# Nanobody substitutions against a CHAD domain-containing protein

The binder covers a mostly helical surface of a CHAD domain-containing protein from the Terrabacteria group. One helix presents aromatic, aliphatic and charged side chains and runs into a short loop, while a helical stretch near the C-terminus completes the site. Nothing here is measured: the structures and outcomes all come from computation.

Target: MREREFENYLLEDENIVSKVKAVRSRVNKARMIERHFDTSLDYIVSDDKRMYESLLKIKTEMNDVNGNISNALRKYYHFANNKIFPTLGAYIDNLE

Starting nanobody (VHH): EVQLVESGGGLVQAGGSLRLSCVASGITIRYLIMAWYRQPPGNERDWVATIFYRTTLYADSVKGRFTVSRDNAKNTLYLQMNSLEPEDTATYYCWDYDNNIWGQGTLVTVSS

The two are predicted to dock like this:
């Protein structure tokens, strides 16, 4: 196998480069959240009320109109808890 | 056409109170994430408060002094501002996060 040439081909493949960029972007946004709140994402995602309030703060305090910052936190929640956090509307409706 | 119109700004002495209103037209605000921002003279816009259903969130600098509320029947967002300080002097903006629409702002001036 022409291993070094094949590695360069894989690294230059648009799909592989796009995946690396997407992962880096999400990790960078996750670090932005930790800096903004001065706390660990593990602390945020360990309590559902804290998660809900943090998502709401990200949207309005961090001006996250595209949802990209919120999505990074939601991905971390799924990574940490092996479940999907509900929409904000569904969450608040279920707190009766 | 969606519009947000703020009112209730003016000149007030330190320690005083004002109530700001944001009347929405072309959209129902009942289920929206709504916020108040303010822009002090010569500075950037700063987040003040957020409301979503019965959840309210406040910047540390206004917590305990300001209260955000909503009247769904009047389709109006309110900001009650108590114990005003000169540092609260700013143009206050209503923001519809969900549609990314801003009001024109209302000026609040707090004198010593």
């Amino acid at each position: 196998m022409r291993e070094r040439e094949f590695e360069n081909y894989l690294l230059e493949d648009e799909n592989i480069v796009s995946k690396v960029k997407a992962v880096r972007s999400r990790v960078n946004k996750a670090r932005m959240i930790e800096r903004h709140f001065d706390t660990s994402l593990d602390y945020i995602v360990s309590d559902d009320k804290r998660m809900y309030e943090s998502l709401l703060k990200i949207k309005t305090e961090m001006n996250d109109v595209n949802g990209n910052i919120s999505n990074a936190l939601r991905k971390y929640y799924h990574f940490a808890n092996n479940k999907i956090f509900p929409t904000l509307g569904a969450y608040i409706d279920n707190l009766e | 056409e969606v519009q947000l119109v703020e009112s209730g700004g003016g000149l007030v002495q330190a320690g005083g109170s004002l109530r700001l209103s944001c009347v929405a037209s072309g959209i129902t605000i009942r289920y929206l994430i709504m916020a108040w921002y303010r822009q002090p003279p010569g500075n950037e816009r700063d987040w003040v408060a957020t409301i979503f259903y019965r959840t309210t969130l406040y910047a540390d600098s206004v917590k305990g002094r300001f209260t955000v509320s909503r009247d769904n029947a009047k389709n109006t967002l309110y900001l009650q501002m108590n114990s005003l300080e000169p540092e609260d002097t700013a143009t206050y903006y209503c923001w519809d996060y969900d549609n990314n629409i801003w009001g024109q702002g209302t000026l609040v001036t707090v004198s010593s």

Numbering is sequential along each chain and follows no antibody scheme. The binder's CDR2 covers target Y52, L56 and I92, its framework meets T60 and E61, and its CDR3 reaches the N63–V65 loop. Every substitution is in the binder. Each mutant is made from and compared with the reference, the best design so far, which is initially the starting nanobody.

## L57A, W95I, Y97W

Binder L57 rests against target E53, L56 and K57, and W95 against T60, N63 and V65. Binder Y97 touches K59, T60, D64 and V65 and hydrogen-bonds to the D64 backbone. Predicted binding is far weaker with these substitutions. The model cannot place the mutant reliably, and the loss cannot be assigned to any one change.

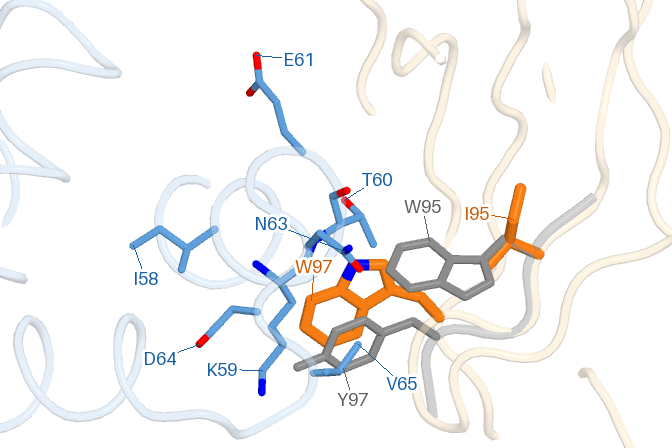
Y97W and W95I laid onto the reference pose near target K59, T60 and V65, with old side chains gray, new ones orange and target residues blue. These views use one predicted model apiece and draw its polar contacts as dashes; the text goes by what most predictions agree on, which may be fewer bonds.

## T55Y, W95S, N100W

Binder T55 hydrogen-bonds to target Y52 and touches L56, while W95 and N100 both contact target V65. The calculation strongly disfavors this mutant. No dependable pose emerges. Tyrosine may crowd the space threonine occupies, but the other substitutions could matter as much.

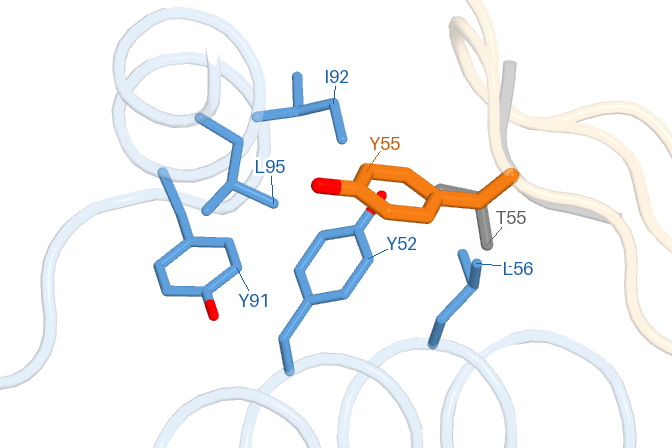
T55Y overlaid on the reference pose beside target Y52, L56 and I92.

## T50L

Binder T50 touches target L56 and T60 and forms a hydrogen bond with the latter. Leucine here is expected to reduce affinity sharply. The binding mode becomes uncertain. Leucine is larger and has no hydroxyl, which suggests that this spot suits a small hydrogen-bonding side chain.

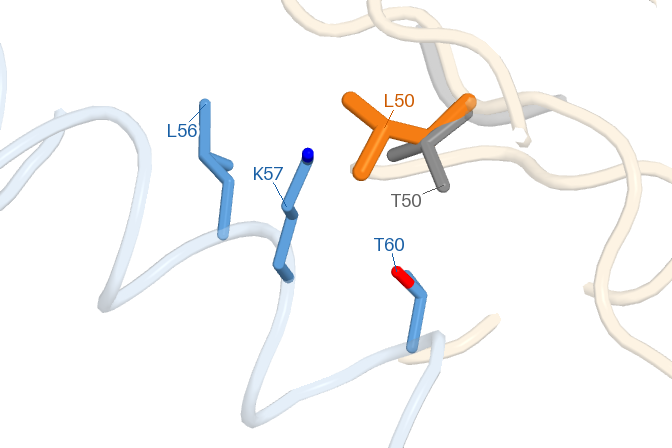
T50L with target L56, K57 and T60.

## Y97R

Binder Y97 spans target K59 through V65, with its hydrogen bond to the D64 backbone. By the model, the arginine mutant is much less likely to bind. Its position on the target is unresolved. In this background, losing the ring or bringing a positive charge near target K59 may be costly.

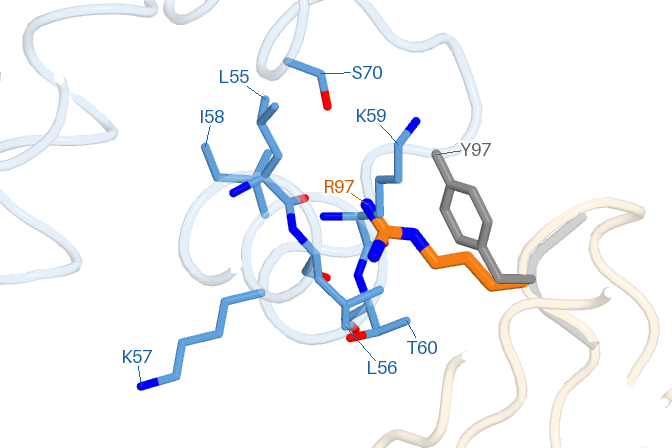
Y97R superimposed on the reference pose near target L56, K59 and T60.

## I33L, Y97R

Binder I33, in CDR1, contacts target L56, and Y97 lies between K59 and the target loop. This pair is heavily disfavored by the calculation. The complex is again poorly defined, so leucine at 33 does not rescue arginine at 97 in the starting sequence.

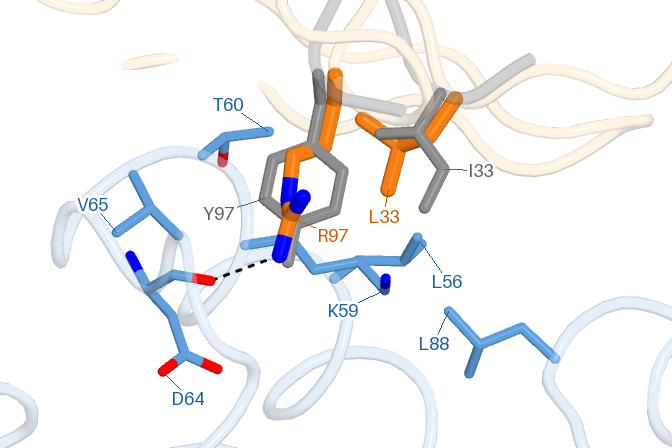
Y97R and I33L with target L56, K59, T60, D64 and V65.

## F52H, Y53R

Binder F52 sits among target Y52, L56, L88 and G89, and binder Y53 leans on I92. Predicted binding is stronger, and this mutant becomes the reference.

Binder H52 keeps the contacts with target Y52, L56 and L88 and adds a hydrogen bond to Y52. Binder R53 still lies against I92 and forms a salt bridge with D93. Both residues thus retain nonpolar contact while gaining a polar partner, which plausibly explains the gain, though their shares cannot be separated. Elsewhere, binder Y97 loses touch with target T60 and V65.

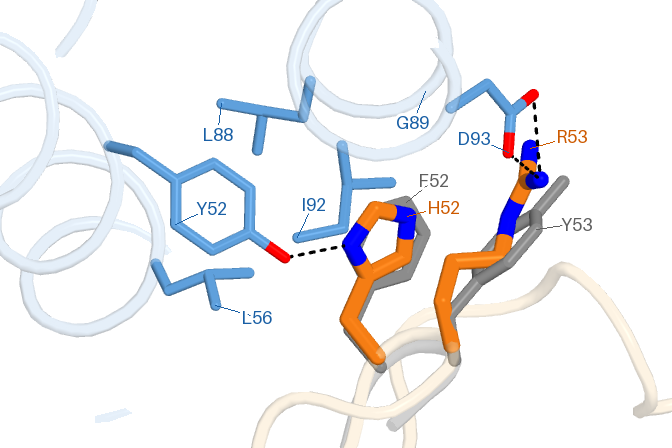
F52H and Y53R among target Y52, L56, L88, I92 and D93.

## L57M, Y97K

Binder L57 covers target E53, L56 and K57. Binder Y97 now hydrogen-bonds to K59 as well as to the D64 backbone. These substitutions are expected to reduce affinity greatly. With no trustworthy pose, it is unclear whether the more flexible methionine or the charged lysine is responsible.

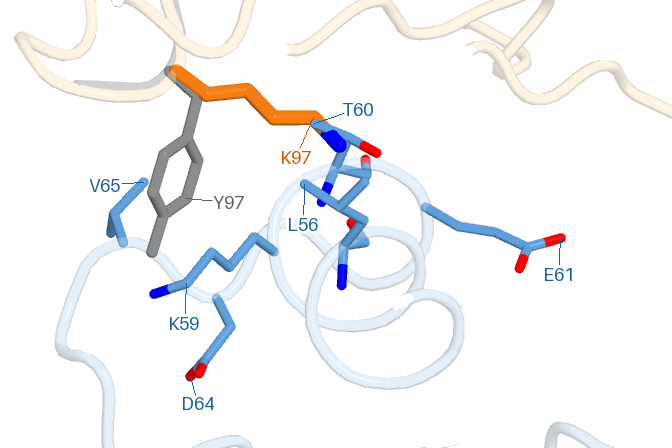
Y97K laid onto the reference pose near target K59, T60, D64 and V65.

## T50S, R53G, L57I

Binder T50 hydrogen-bonds to target T60, R53 engages I92 and D93, and L57 contacts E53, L56 and K57. Predicted binding is weaker for this combination.

Binder S50 preserves the hydrogen bond, but G53 only grazes I92 and has no salt bridge, and I57 loses E53. Binder T55 also loses its hydrogen bond to target Y52. New contacts, from binder Y37 to the E61 backbone and from H52 to I92, apparently do not compensate. Removing the arginine is a likely contributor.

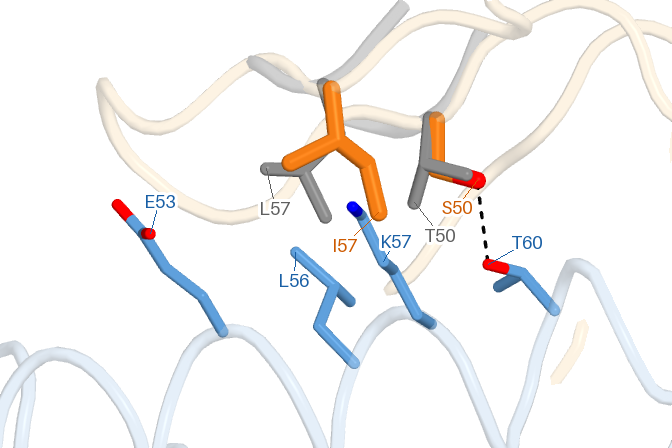
L57I and T50S beside target E53, L56, K57 and T60.

## I33W, T55L, W95Y

Binder I33 now touches target L56 and K59, T55 hydrogen-bonds to Y52, and W95 contacts T60, N63 and V65. The model rates this mutant far less likely to bind. It finds no convincing arrangement. Added bulk at 33 and the missing hydroxyl at 55 are both possible causes.

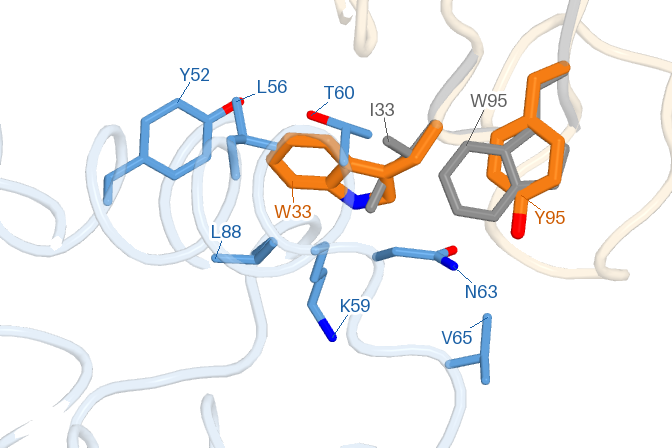
I33W and W95Y overlaid on the reference pose near target L56, K59, T60 and V65.

## I33R, R53Y

Binder I33 lies against target L56 and K59, and R53 pairs with D93 while touching I92. The calculation disfavors the mutant by a wide margin. Its pose is uncertain. Arginine at 33 would put charge beside a leucine and a lysine, and restoring tyrosine at 53 would forfeit the salt bridge.

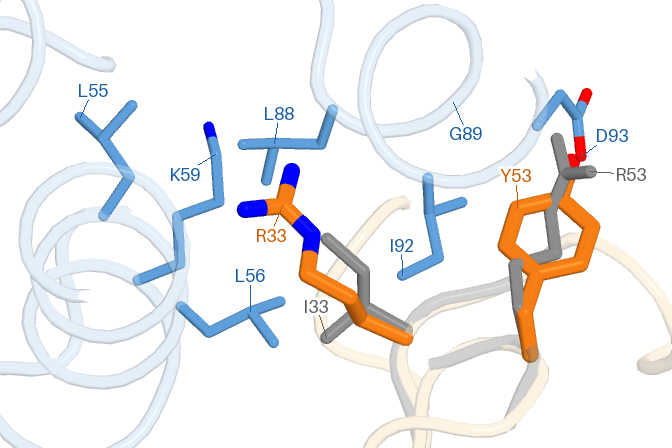
I33R and R53Y superimposed on the reference pose near target L56, K59, I92 and D93.

## T50D, L57H, Y97Q

Binder T50 hydrogen-bonds to target T60, L57 covers E53, L56 and K57, and Y97 bonds to K59 and the D64 backbone. Together the substitutions make predicted binding much weaker. No reliable complex is obtained. Burying an aspartate against T60 may be expensive, although this mutant does not isolate that effect.

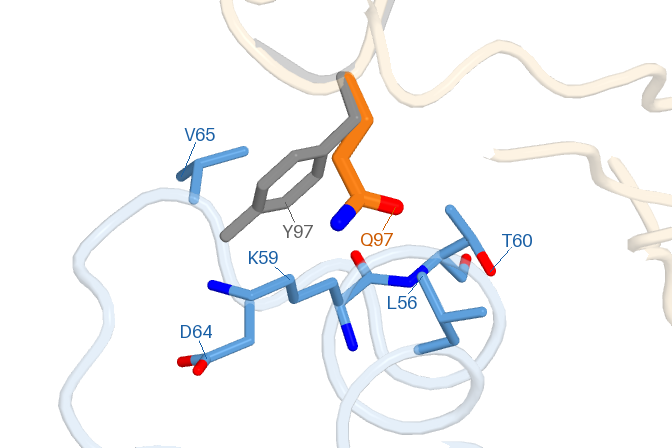
Y97Q laid onto the reference pose beside target K59, T60, D64 and V65.

## Y97S, N100S

Binder Y97 engages target K59 and D64, while N100 touches V65. Two serines here are expected to reduce affinity. Binder S97 keeps only a contact with K59, and S100 has no persistent partner. Binder W95 also loses N63 and V65, and W47 loses T60. The shorter side chains seem to loosen the hold of CDR3 on the target loop.

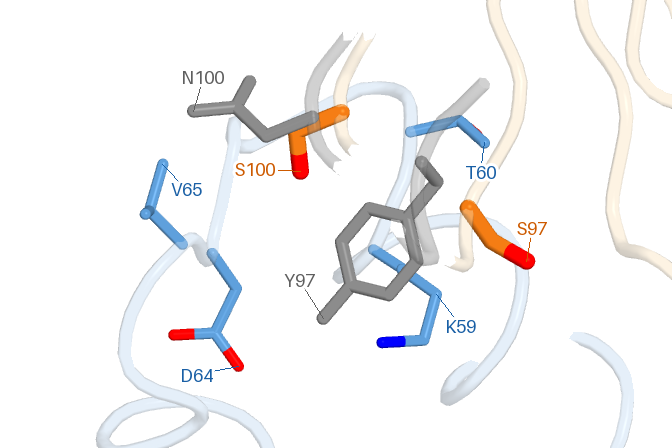
Y97S and N100S with target K59, T60, D64 and V65.

## I33L

Binder I33 contacts target L56 and K59. With leucine as the only change, the design is much less likely to bind, according to the model. No well-defined pose results, and the contacts offer no explanation for so large an effect from moving one methyl group.

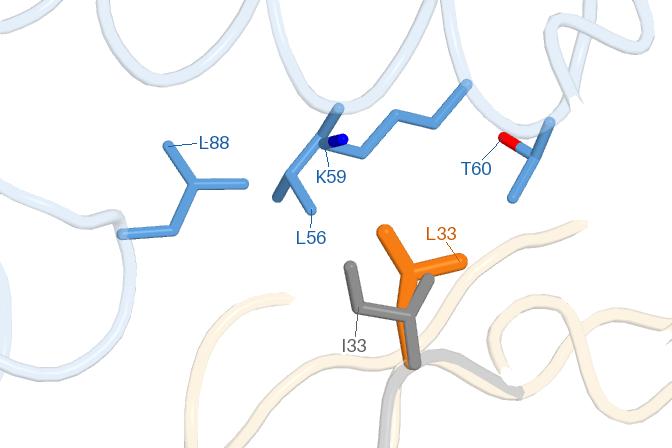
I33L overlaid on the reference pose near target L56, K59, T60 and L88.

## T28S, I33L, Y97R

Binder T28 has no lasting target contact, I33 touches L56 and K59, and Y97 hydrogen-bonds to K59 and the D64 backbone. The calculation favors this mutant, which becomes the reference.

Binder S28 makes no steady contact either, while L33 adds target T60. Binder R97 hydrogen-bonds to the backbones of K59 and D64 and touches T60 and V65, despite sitting near the like charge of K59. These contacts may underlie the gain, but context matters. I33L alone is strongly disfavored, as is I33L with Y97R in the starting sequence. The present mutant differs from that pair by S28, H52 and R53, and the contacts do not explain the reversal.

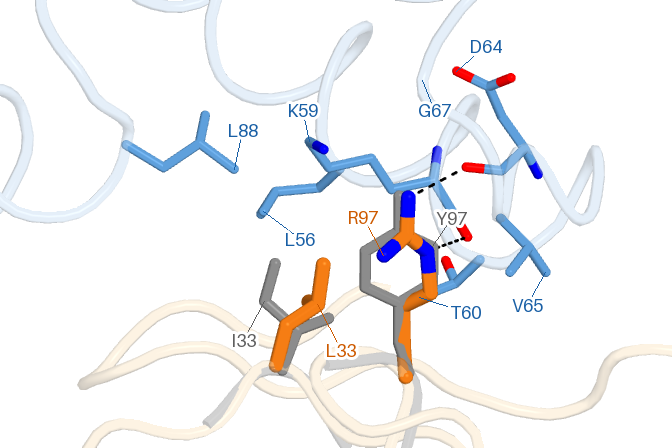
Y97R and I33L among target L56, K59, T60, D64 and V65.

## L33W, R54I, L57D

Binder L33 contacts target L56, K59 and T60. Binder R54 touches I92 and hydrogen-bonds to its backbone, and L57 covers E53, L56 and K57. A large drop in affinity is expected. The model settles on no credible pose. Tryptophan may be too bulky, isoleucine has no side-chain hydrogen-bond donor, and aspartate could be repelled by target E53.

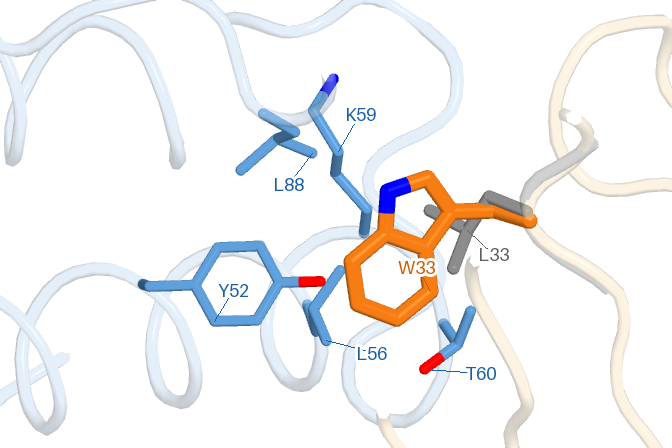
L33W superimposed on the reference pose near target Y52, L56, K59 and T60.

## T50S, L57Q

Binder T50 hydrogen-bonds to target T60, and L57 lies across E53, L56 and K57. Predicted binding is far weaker. The mutant cannot be positioned with confidence. Because serine preserves the T60 bond in an earlier mutant, suspicion falls more on the polar glutamine, though neither change is tested alone.

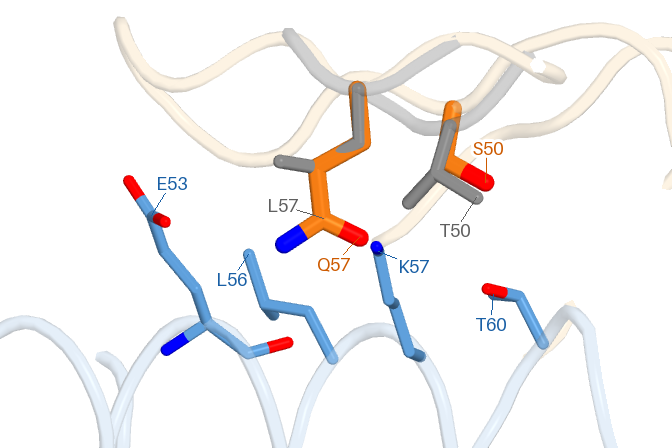
L57Q and T50S laid onto the reference pose beside target E53, L56, K57 and T60.

## W95L

Binder W95 rests against target T60, N63 and V65. Leucine is expected to enhance affinity, and this mutant becomes the reference.

Binder L95 itself makes no consistent target contact. Nearby, binder R97 gains a hydrogen bond to target N63 and is no longer close to the charge of K59, while giving up its T60 contact and D64 backbone bond. Removing the large ring may let the arginine settle more comfortably. Earlier replacements at 95 all come with other substitutions and lack R97, so they do not test this idea.

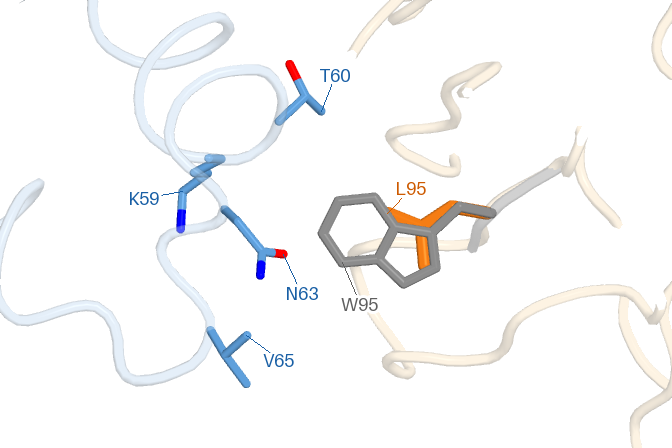
W95L with target K59, T60, N63 and V65.

## R53N, L57V

Binder R53 touches target I92 and pairs with D93, and L57 contacts E53, L56 and K57. This mutant is less likely to bind, by the model. Binder N53 keeps I92 but loses the salt bridge, and V57 no longer reaches L56. Binder T55 loses its hydrogen bond to target Y52, although H52 gains a backbone hydrogen bond to Y52 and a contact with I92. Either shortened side chain could account for the decline.

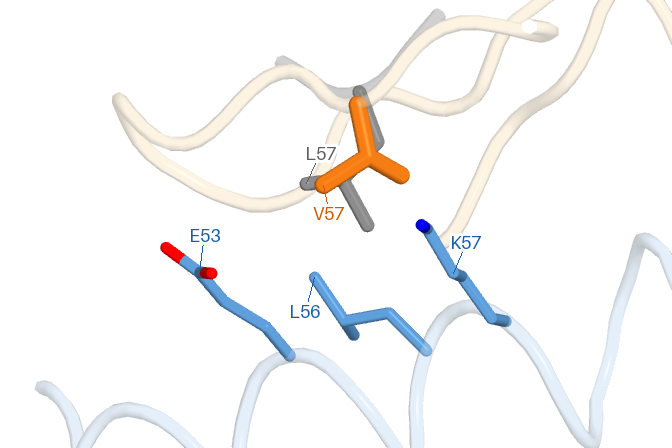
L57V beside target E53, L56 and K57.

## What the target wants from a binder

The best design carries T28S, I33L, F52H, Y53R, W95L and Y97R. Its predicted binding is far stronger than that of the starting nanobody, and its interface is modelled with confidence.

Final design: EVQLVESGGGLVQAGGSLRLSCVASGISIRYLLMAWYRQPPGNERDWVATIHRRTTLYADSVKGRFTVSRDNAKNTLYLQMNSLEPEDTATYYCLDRDNNIWGQGTLVTVSS

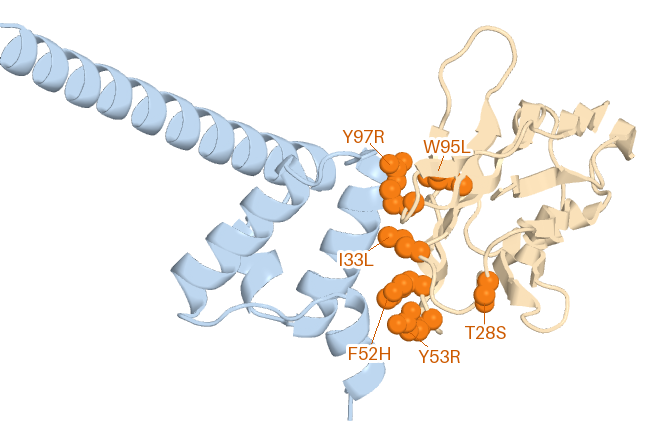
The final complex, with the target pale blue, the binder pale orange and the side chains that differ from the start as orange spheres.

Target L56 and T60 form the center of the site. The predictions favor covering L56 with binder L33, H52, T55 and L57, and meeting T60 with a small hydroxyl-bearing residue at 50. The untested binder residues A35, Y37 and W47 also surround T60, with Y37 bonding to its backbone.

Around that center, the calculations favor side chains that combine nonpolar contact with a polar bond. Binder H52 and T55 hydrogen-bond to target Y52, R53 crosses I92 to reach D93, and R97 bonds to N63 and the K59 backbone. Leucine at 33 and arginine at 97 are favored only together, alongside S28, H52 and R53. In that setting, leucine is preferred to tryptophan at 95.

The predictions argue against leucine at 50 and against moving L33 or R97 into another background unchecked. Every mutant that replaces binder R53, T55 or L57, or puts tryptophan or arginine at 33, is also disfavored, although each carries other changes that may share the blame.